# Mutating a minibinder against a 2Fe-2S protein

Target, a 2Fe-2S iron-sulfur cluster-binding protein from Alphaproteobacteria (possibly a single domain): MLHDKFTITFVDPEGLSYPVKAEEGENLMQVAVTNSIPGIIGECGGAMACATCHIVLDEKDISRFPERSESEEEMLEFAATEKQAGSRLACQLLACPTIDGIVVHVAGE

Starting binder, 72 residues: SYYYWEEEYYEAAERVVELFKDDPELAEEFLEVLKRFIDDWKRRGVEGPPPEFMMIIIMAIVLKRRLKRLEQ

The site combines a target loop (Glu43, Gly45, Gly46, Ala47, Met48, Ala49, Cys50) with helical residues (Glu70, Ser71, Glu74, Met75, Glu77, Phe78, Gln92). Every structure and binding effect here is inferred by computation, not observed in experiment.

Each trial mutates the baseline, the best design so far. The first baseline is the starting binder, which cannot be placed reliably on the target.

## Trial 1

Is the p.Arg44Lys variant, altered in helix 2, predicted to be a poorer binder than the baseline?

Result: No, an equivalent one. The binder's Lys44 hydrogen-bonds to target Gln92, but exchanging one positive side chain for another brings no clear advantage. The baseline stands.

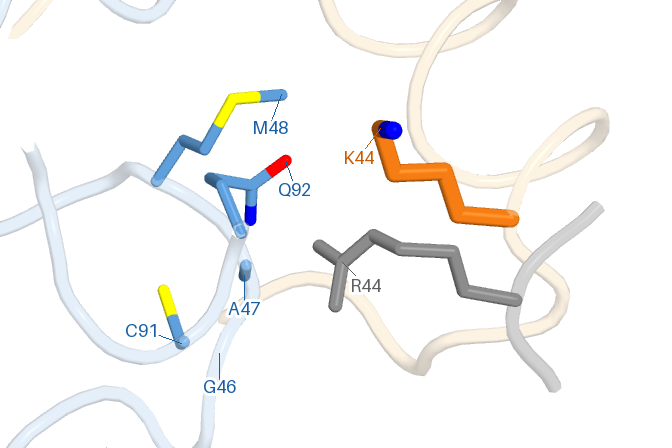
Binder mutation p.Arg44Lys near target Gly46, Met48 and Gln92, with the old side chain gray, the new one orange and target residues blue. Here and below, any dashes link polar atoms that lie close in one sampled model; the text counts only contacts that most of the models share.

## Trial 2

With loop mutations p.Glu47Asp and p.Pro49Asn, plus p.Ile61Ala in helix 3, would the binder be expected to lose grip?

Result: Yes, its predicted grip loosens. Neither design settles into a dependable pose, so contacts offer no explanation and no single mutation can be blamed. All three are dropped.

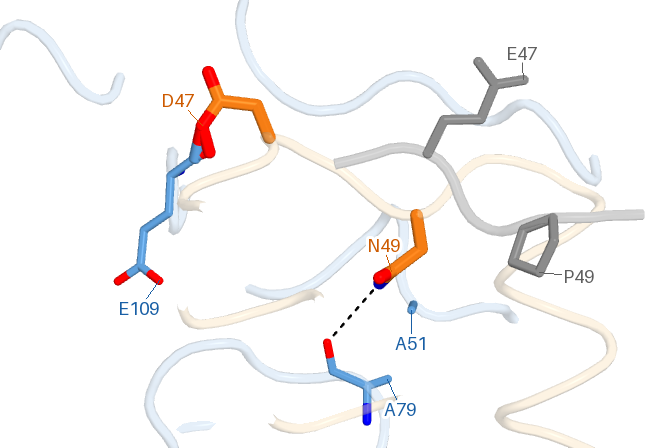
Mutations p.Pro49Asn and p.Glu47Asp with target Ala51, Ala79 and Glu109, the old binder superimposed on the new pose.

## Trial 3

After p.Phe37Arg in helix 2, does predicted binding go down?

Result: No, it goes up sharply. The binder now has a defined pose. Its Arg37 forms a salt bridge with target Glu74, hydrogen-bonds to the target's Met48 backbone and Ser71, and rests against Ser71. Arginine's long, positive, donor-rich side chain appears to link the target's loop and acidic helix as phenylalanine cannot. This becomes the baseline.

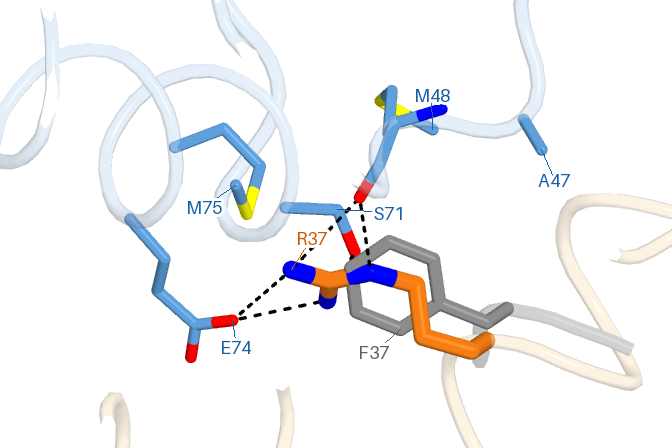
Mutation p.Phe37Arg with target Met48, Ser71 and Glu74.

## Trial 4

Does p.Val33Asn, in helix 2, retain, exceed or fall short of the baseline's predicted binding?

Result: It falls short. The binder's Val33 only grazes target Glu74, whereas Asn33 hydrogen-bonds to it. Binder Arg44 and Arg65 also gain contacts, and binder Glu32 no longer crowds the like-charged target Glu70. However, binder Arg37 loses its hold on target Ser71, which may outweigh those gains. Valine stays.

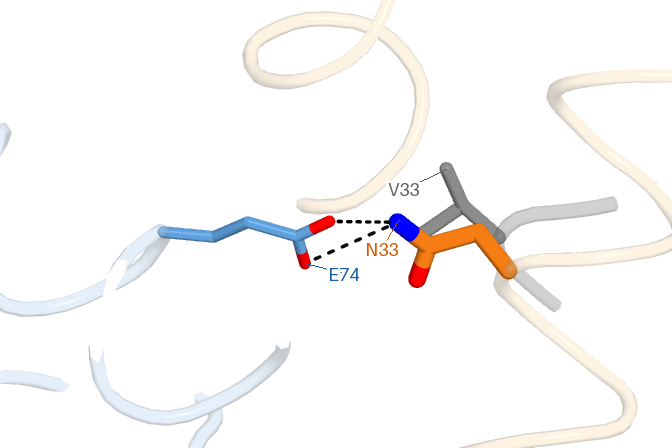
Mutation p.Val33Asn with target Glu74.

## Trial 5

Does p.Asp40Ser, in helix 2, improve predicted affinity?

Result: No, it drops. The binder's Asp40 lies against target Met48 and hydrogen-bonds to target Ser71. Serine, apparently too short for this role, merely brushes Met48. A new salt bridge from binder Arg65 to target Glu70 does not compensate, and aspartate is kept.

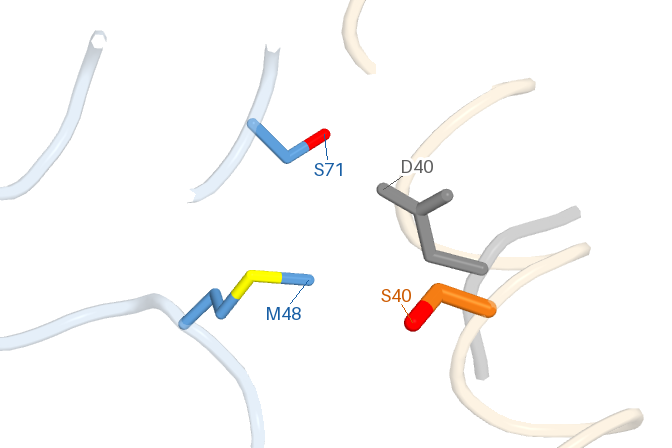
Mutation p.Asp40Ser with target Met48 and Ser71.

## Trial 6

Is the p.Arg44Glu variant predicted to be a poorer binder than the baseline?

Result: No, an equivalent one. The binder's Arg44 has only glancing contact with target Gln92, and Glu44 similarly skims target Gly46, Met48 and Gln92. Tolerance of a charge reversal suggests a peripheral position. The baseline is unchanged.

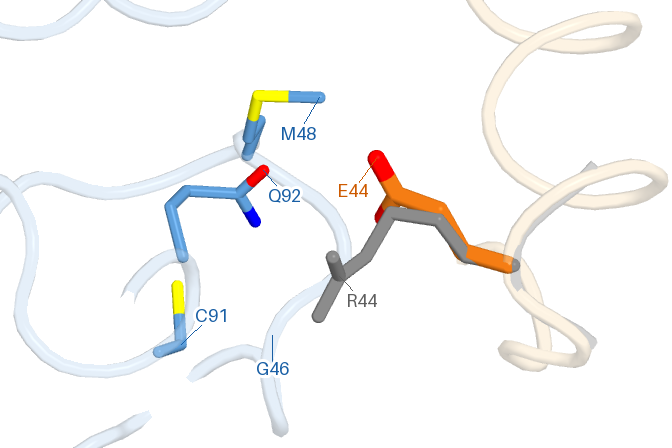
Mutation p.Arg44Glu with target Gly46, Met48 and Gln92.

## Trial 7

If p.Trp41Tyr were made in helix 2, would the modelled grip loosen?

Result: Yes, severely. Like tryptophan, tyrosine sits against target Ala47 and hydrogen-bonds to its backbone. The losses lie elsewhere: binder Arg37's hydrogen bond to target Ser71, and the packing of binder Val46 and Met54 on target Ala47 and Ala49, respectively. The larger indole may keep these neighbors in position. Tryptophan remains.

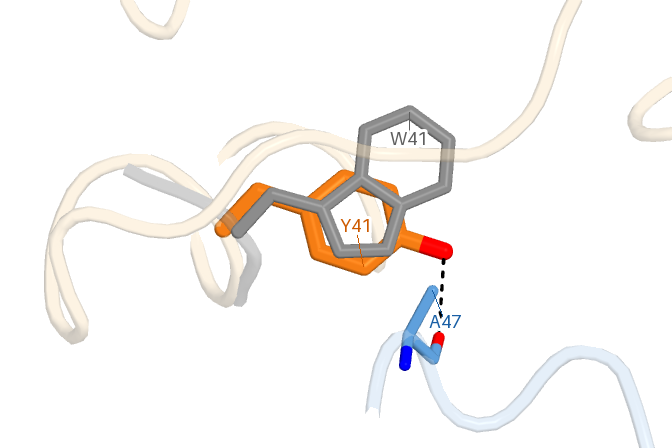
Mutation p.Trp41Tyr with target Ala47.

## Trial 8

After p.Arg37Gln, does predicted binding go down?

Result: Yes, it does. The binder's Gln37 hydrogen-bonds to the target's Glu74 and Ser71 backbone, and lies against Ser71 and Met75. Arginine's salt bridge and its bond to the target's Met48 backbone are gone. Nearby contacts rearrange, with binder Asp40 shifting its packing from target Met48 to Ser71. A shorter, neutral amide seems only a partial substitute, and arginine stays.

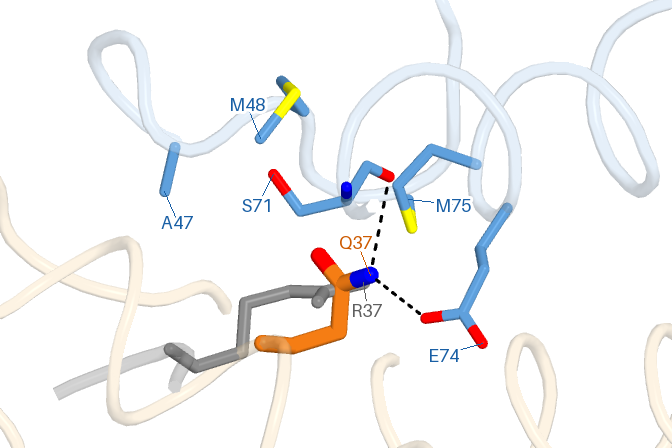
Mutation p.Arg37Gln with target Met48, Ser71, Glu74 and Met75.

## Trial 9

Does the loop mutation p.Pro49Tyr retain, exceed or fall short of the baseline's predicted binding?

Result: It retains it. The binder's Pro49 rests on target Ala49; tyrosine keeps that contact, extends over target Glu43 and Cys44, and hydrogen-bonds to Glu43. Binder Arg44 gains a hydrogen bond to the target's Gly46 backbone, while binder Asp40 loses its bond to target Ser71. The wider footprint brings no net benefit, so proline is kept.

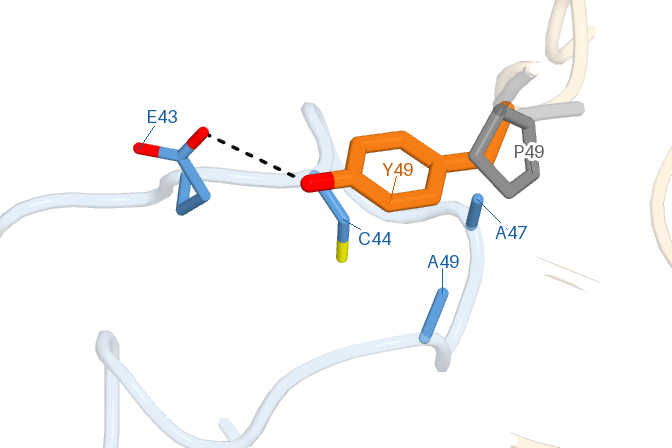
Mutation p.Pro49Tyr with target Glu43, Cys44 and Ala49.

## Trial 10

Does p.Arg37Lys improve predicted affinity?

Result: No, it drops. Lysine preserves the hydrogen bond to the target's Met48 backbone but engages neither Ser71 nor Glu74. Binder Asp40 also lets go of target Ser71, although binder Arg44 and Arg65 gain polar contacts. Charge alone seems insufficient: a compact amine cannot span partners as arginine's broad guanidinium group does. The baseline stands.

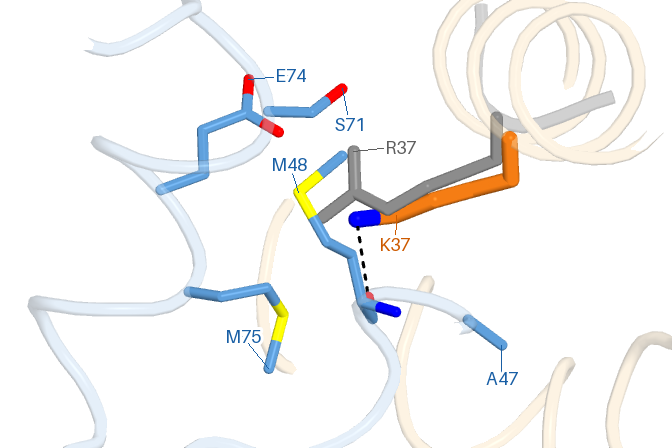
Mutation p.Arg37Lys with target Met48, Ser71 and Glu74.

## Trial 11

Is the p.Arg37Ala variant predicted to be a poorer binder than the baseline?

Result: Yes, far poorer. A methyl group cannot supply arginine's bonds to target Met48, Ser71 and Glu74, and the model no longer finds a reliable pose. This suggests that position 37 anchors the binder. Alanine is rejected.

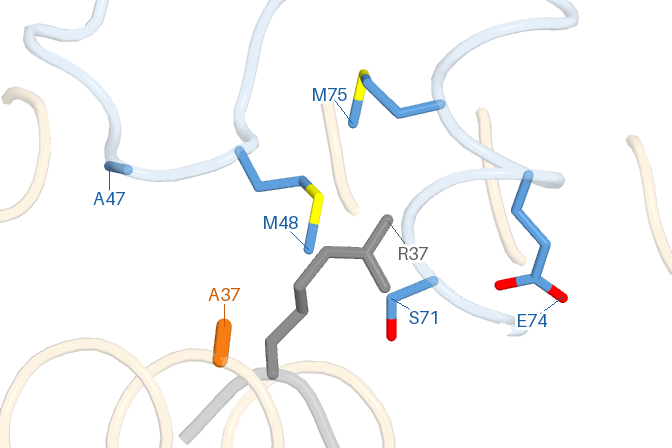
Mutation p.Arg37Ala with target Met48, Ser71 and Glu74.

## Trial 12

If the loop mutation p.Val46Leu were made, would the modelled grip loosen?

Result: No, it stays about the same. The binder's Val46 leans on target Ala47, and the longer leucine leans on target Gly46 instead. One nonpolar contact appears as useful as the other, and valine remains.

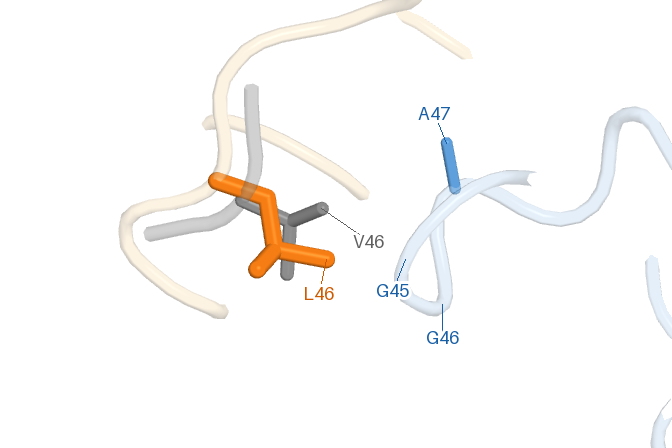
Mutation p.Val46Leu with target Gly46 and Ala47.

## Trial 13

After the loop mutation p.Gly48Asp, does predicted binding go down?

Result: Yes, steeply. The binder's Gly48 just grazes target Ala47, and aspartate makes no lasting contact. Binder Asp40 and Met54 lose their packing on target Met48 and Ala49, respectively, and binder Trp41 loses its bond to the target's Ala47 backbone. Glycine may permit a turn or close approach that a charged side chain disrupts. It is retained.

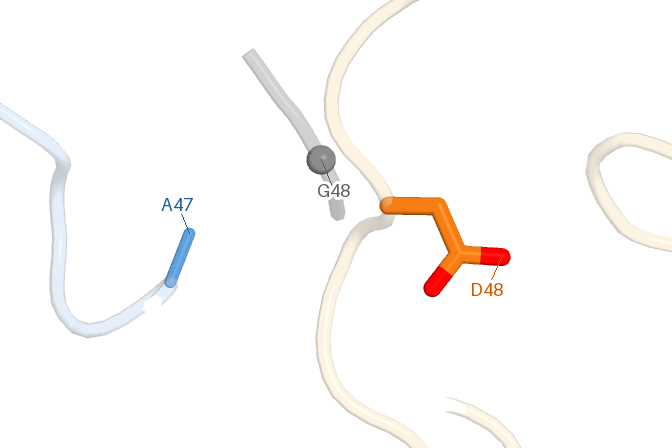
Mutation p.Gly48Asp with target Ala47.

## Trial 14

Does p.Arg37Val retain, exceed or fall short of the baseline's predicted binding?

Result: It falls far short. Valine cannot reproduce the polar links to target Met48, Ser71 and Glu74, and the pose becomes uncertain. As with alanine and the original phenylalanine, a nonpolar side chain appears unsuited to this spot, whatever its size. Arginine stays.

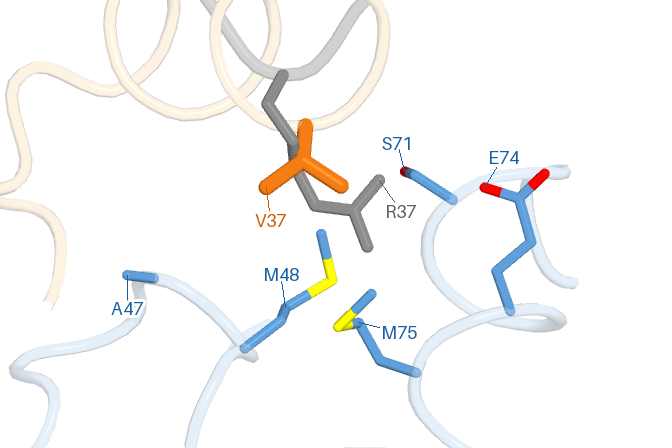
Mutation p.Arg37Val with target Met48, Ser71 and Glu74.

## Trial 15

Does p.Ile56Arg, in helix 3, improve predicted affinity?

Result: Yes, it improves. Neither side chain touches the target consistently. Binder Arg44 gains a hydrogen bond to the target's Gly46 backbone and binder Asp40 loses its bond to target Ser71, but the same exchange brings no gain in trial 9. The contacts therefore do not explain the result, though added positive charge might suit an acidic target. This becomes the baseline.

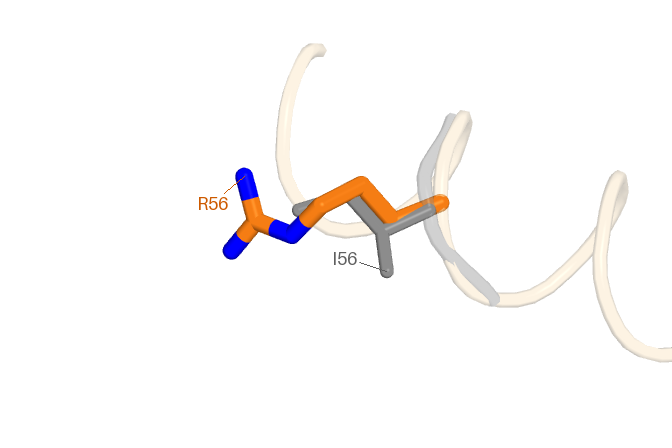
Mutation p.Ile56Arg, with no target residue near enough to draw.

## Trial 16

Is the p.Ile57Tyr variant, altered in helix 3, predicted to be a poorer binder than the baseline?

Result: Yes, far poorer. The binder's Ile57 nestles against target Ala49 and Met75, whereas the tyrosine variant has no dependable pose. A bulky ring with a polar tip probably fits badly in this nonpolar space. Isoleucine is kept.

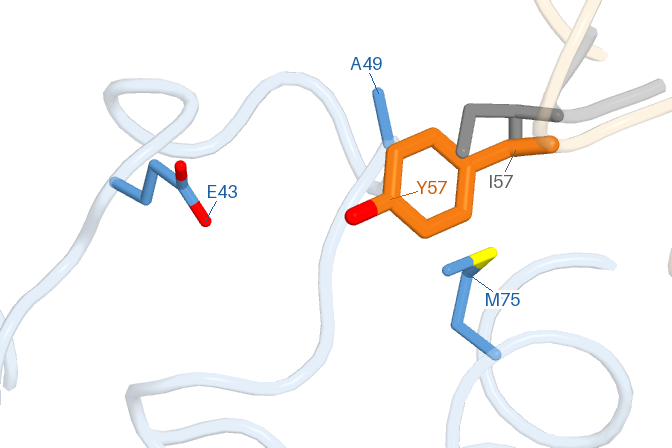
Mutation p.Ile57Tyr with target Glu43, Ala49 and Met75.

## Trial 17

With p.Arg44Asn in helix 2, plus p.Phe53Tyr and p.Ala60Lys in helix 3, would the binder be expected to lose grip?

Result: No, its predicted grip tightens. The binder's Asn44 gives up arginine's bond to the target's Gly46 backbone and only skims target Met48 and Gln92. Where binder Phe53 brushes target Ala49, Tyr53 presses against it and hydrogen-bonds to its backbone. Binder Lys60, like the alanine it replaces, rests on target Phe78. Binder Asp40 regains its bond to target Ser71, while binder Val46 leaves target Ala47.

Tyrosine's hydroxyl is a plausible contributor, but no variant isolates it. All three mutations enter the baseline.

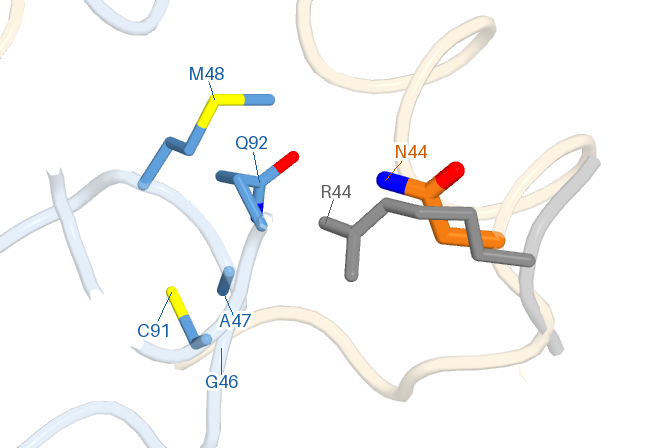
Mutation p.Arg44Asn with target Gly46, Met48 and Gln92.

## The best design

The best design carries p.Phe37Arg, p.Arg44Asn, p.Phe53Tyr, p.Ile56Arg and p.Ala60Lys. It has a confidently modelled interface and is predicted to bind far better than the starting binder.

Final sequence: SYYYWEEEYYEAAERVVELFKDDPELAEEFLEVLKRRIDDWKRNGVEGPPPEYMMRIIMKIVLKRRLKRLEQ

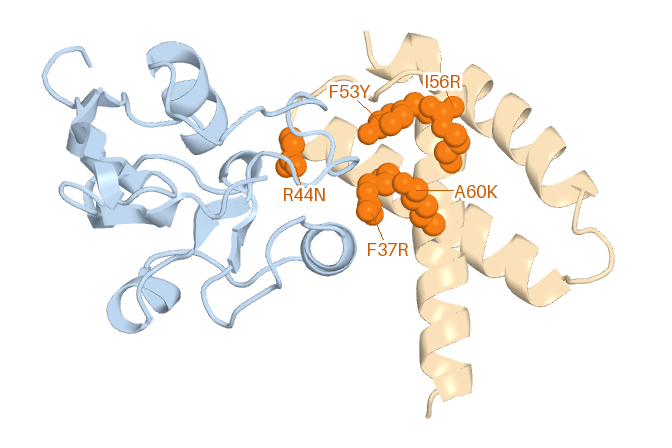
The final complex, target pale blue and binder pale orange, with side chains that differ from the start shown as orange spheres.

## What this target wants

Above all, the predictions favor arginine at binder position 37, joining the target's Met48 backbone to Ser71 and Glu74. Lysine and glutamine do less well, and the nonpolar residues tried leave the pose unresolved.

Against the target's loop, they favor the binder's large Trp41 on Ala47, its Asp40 reaching Met48, and its small Gly48. Binder Tyr53 and Met54 cover target Ala49, and aliphatic Ile57 fits against target Ala49 and Met75. Binder Ile61 and the hydrocarbon stems of Lys60 and Lys64 lie on target Phe78.

Positive side chains meet the target's glutamates in the final model: binder Arg36 and Arg65 pair with Glu70 and Glu74, and Lys68 with Glu77, though no trial mutates them. Binder Arg56 helps without direct contact, while binder positions 44, 46 and 49 tolerate the single substitutions tried.

The predictions argue against shrinking the binder's Asp40 or Trp41, putting aspartate at 48 or tyrosine at 57, and adding a hydrogen bond, as Asn33 does, at the expense of Arg37's contacts.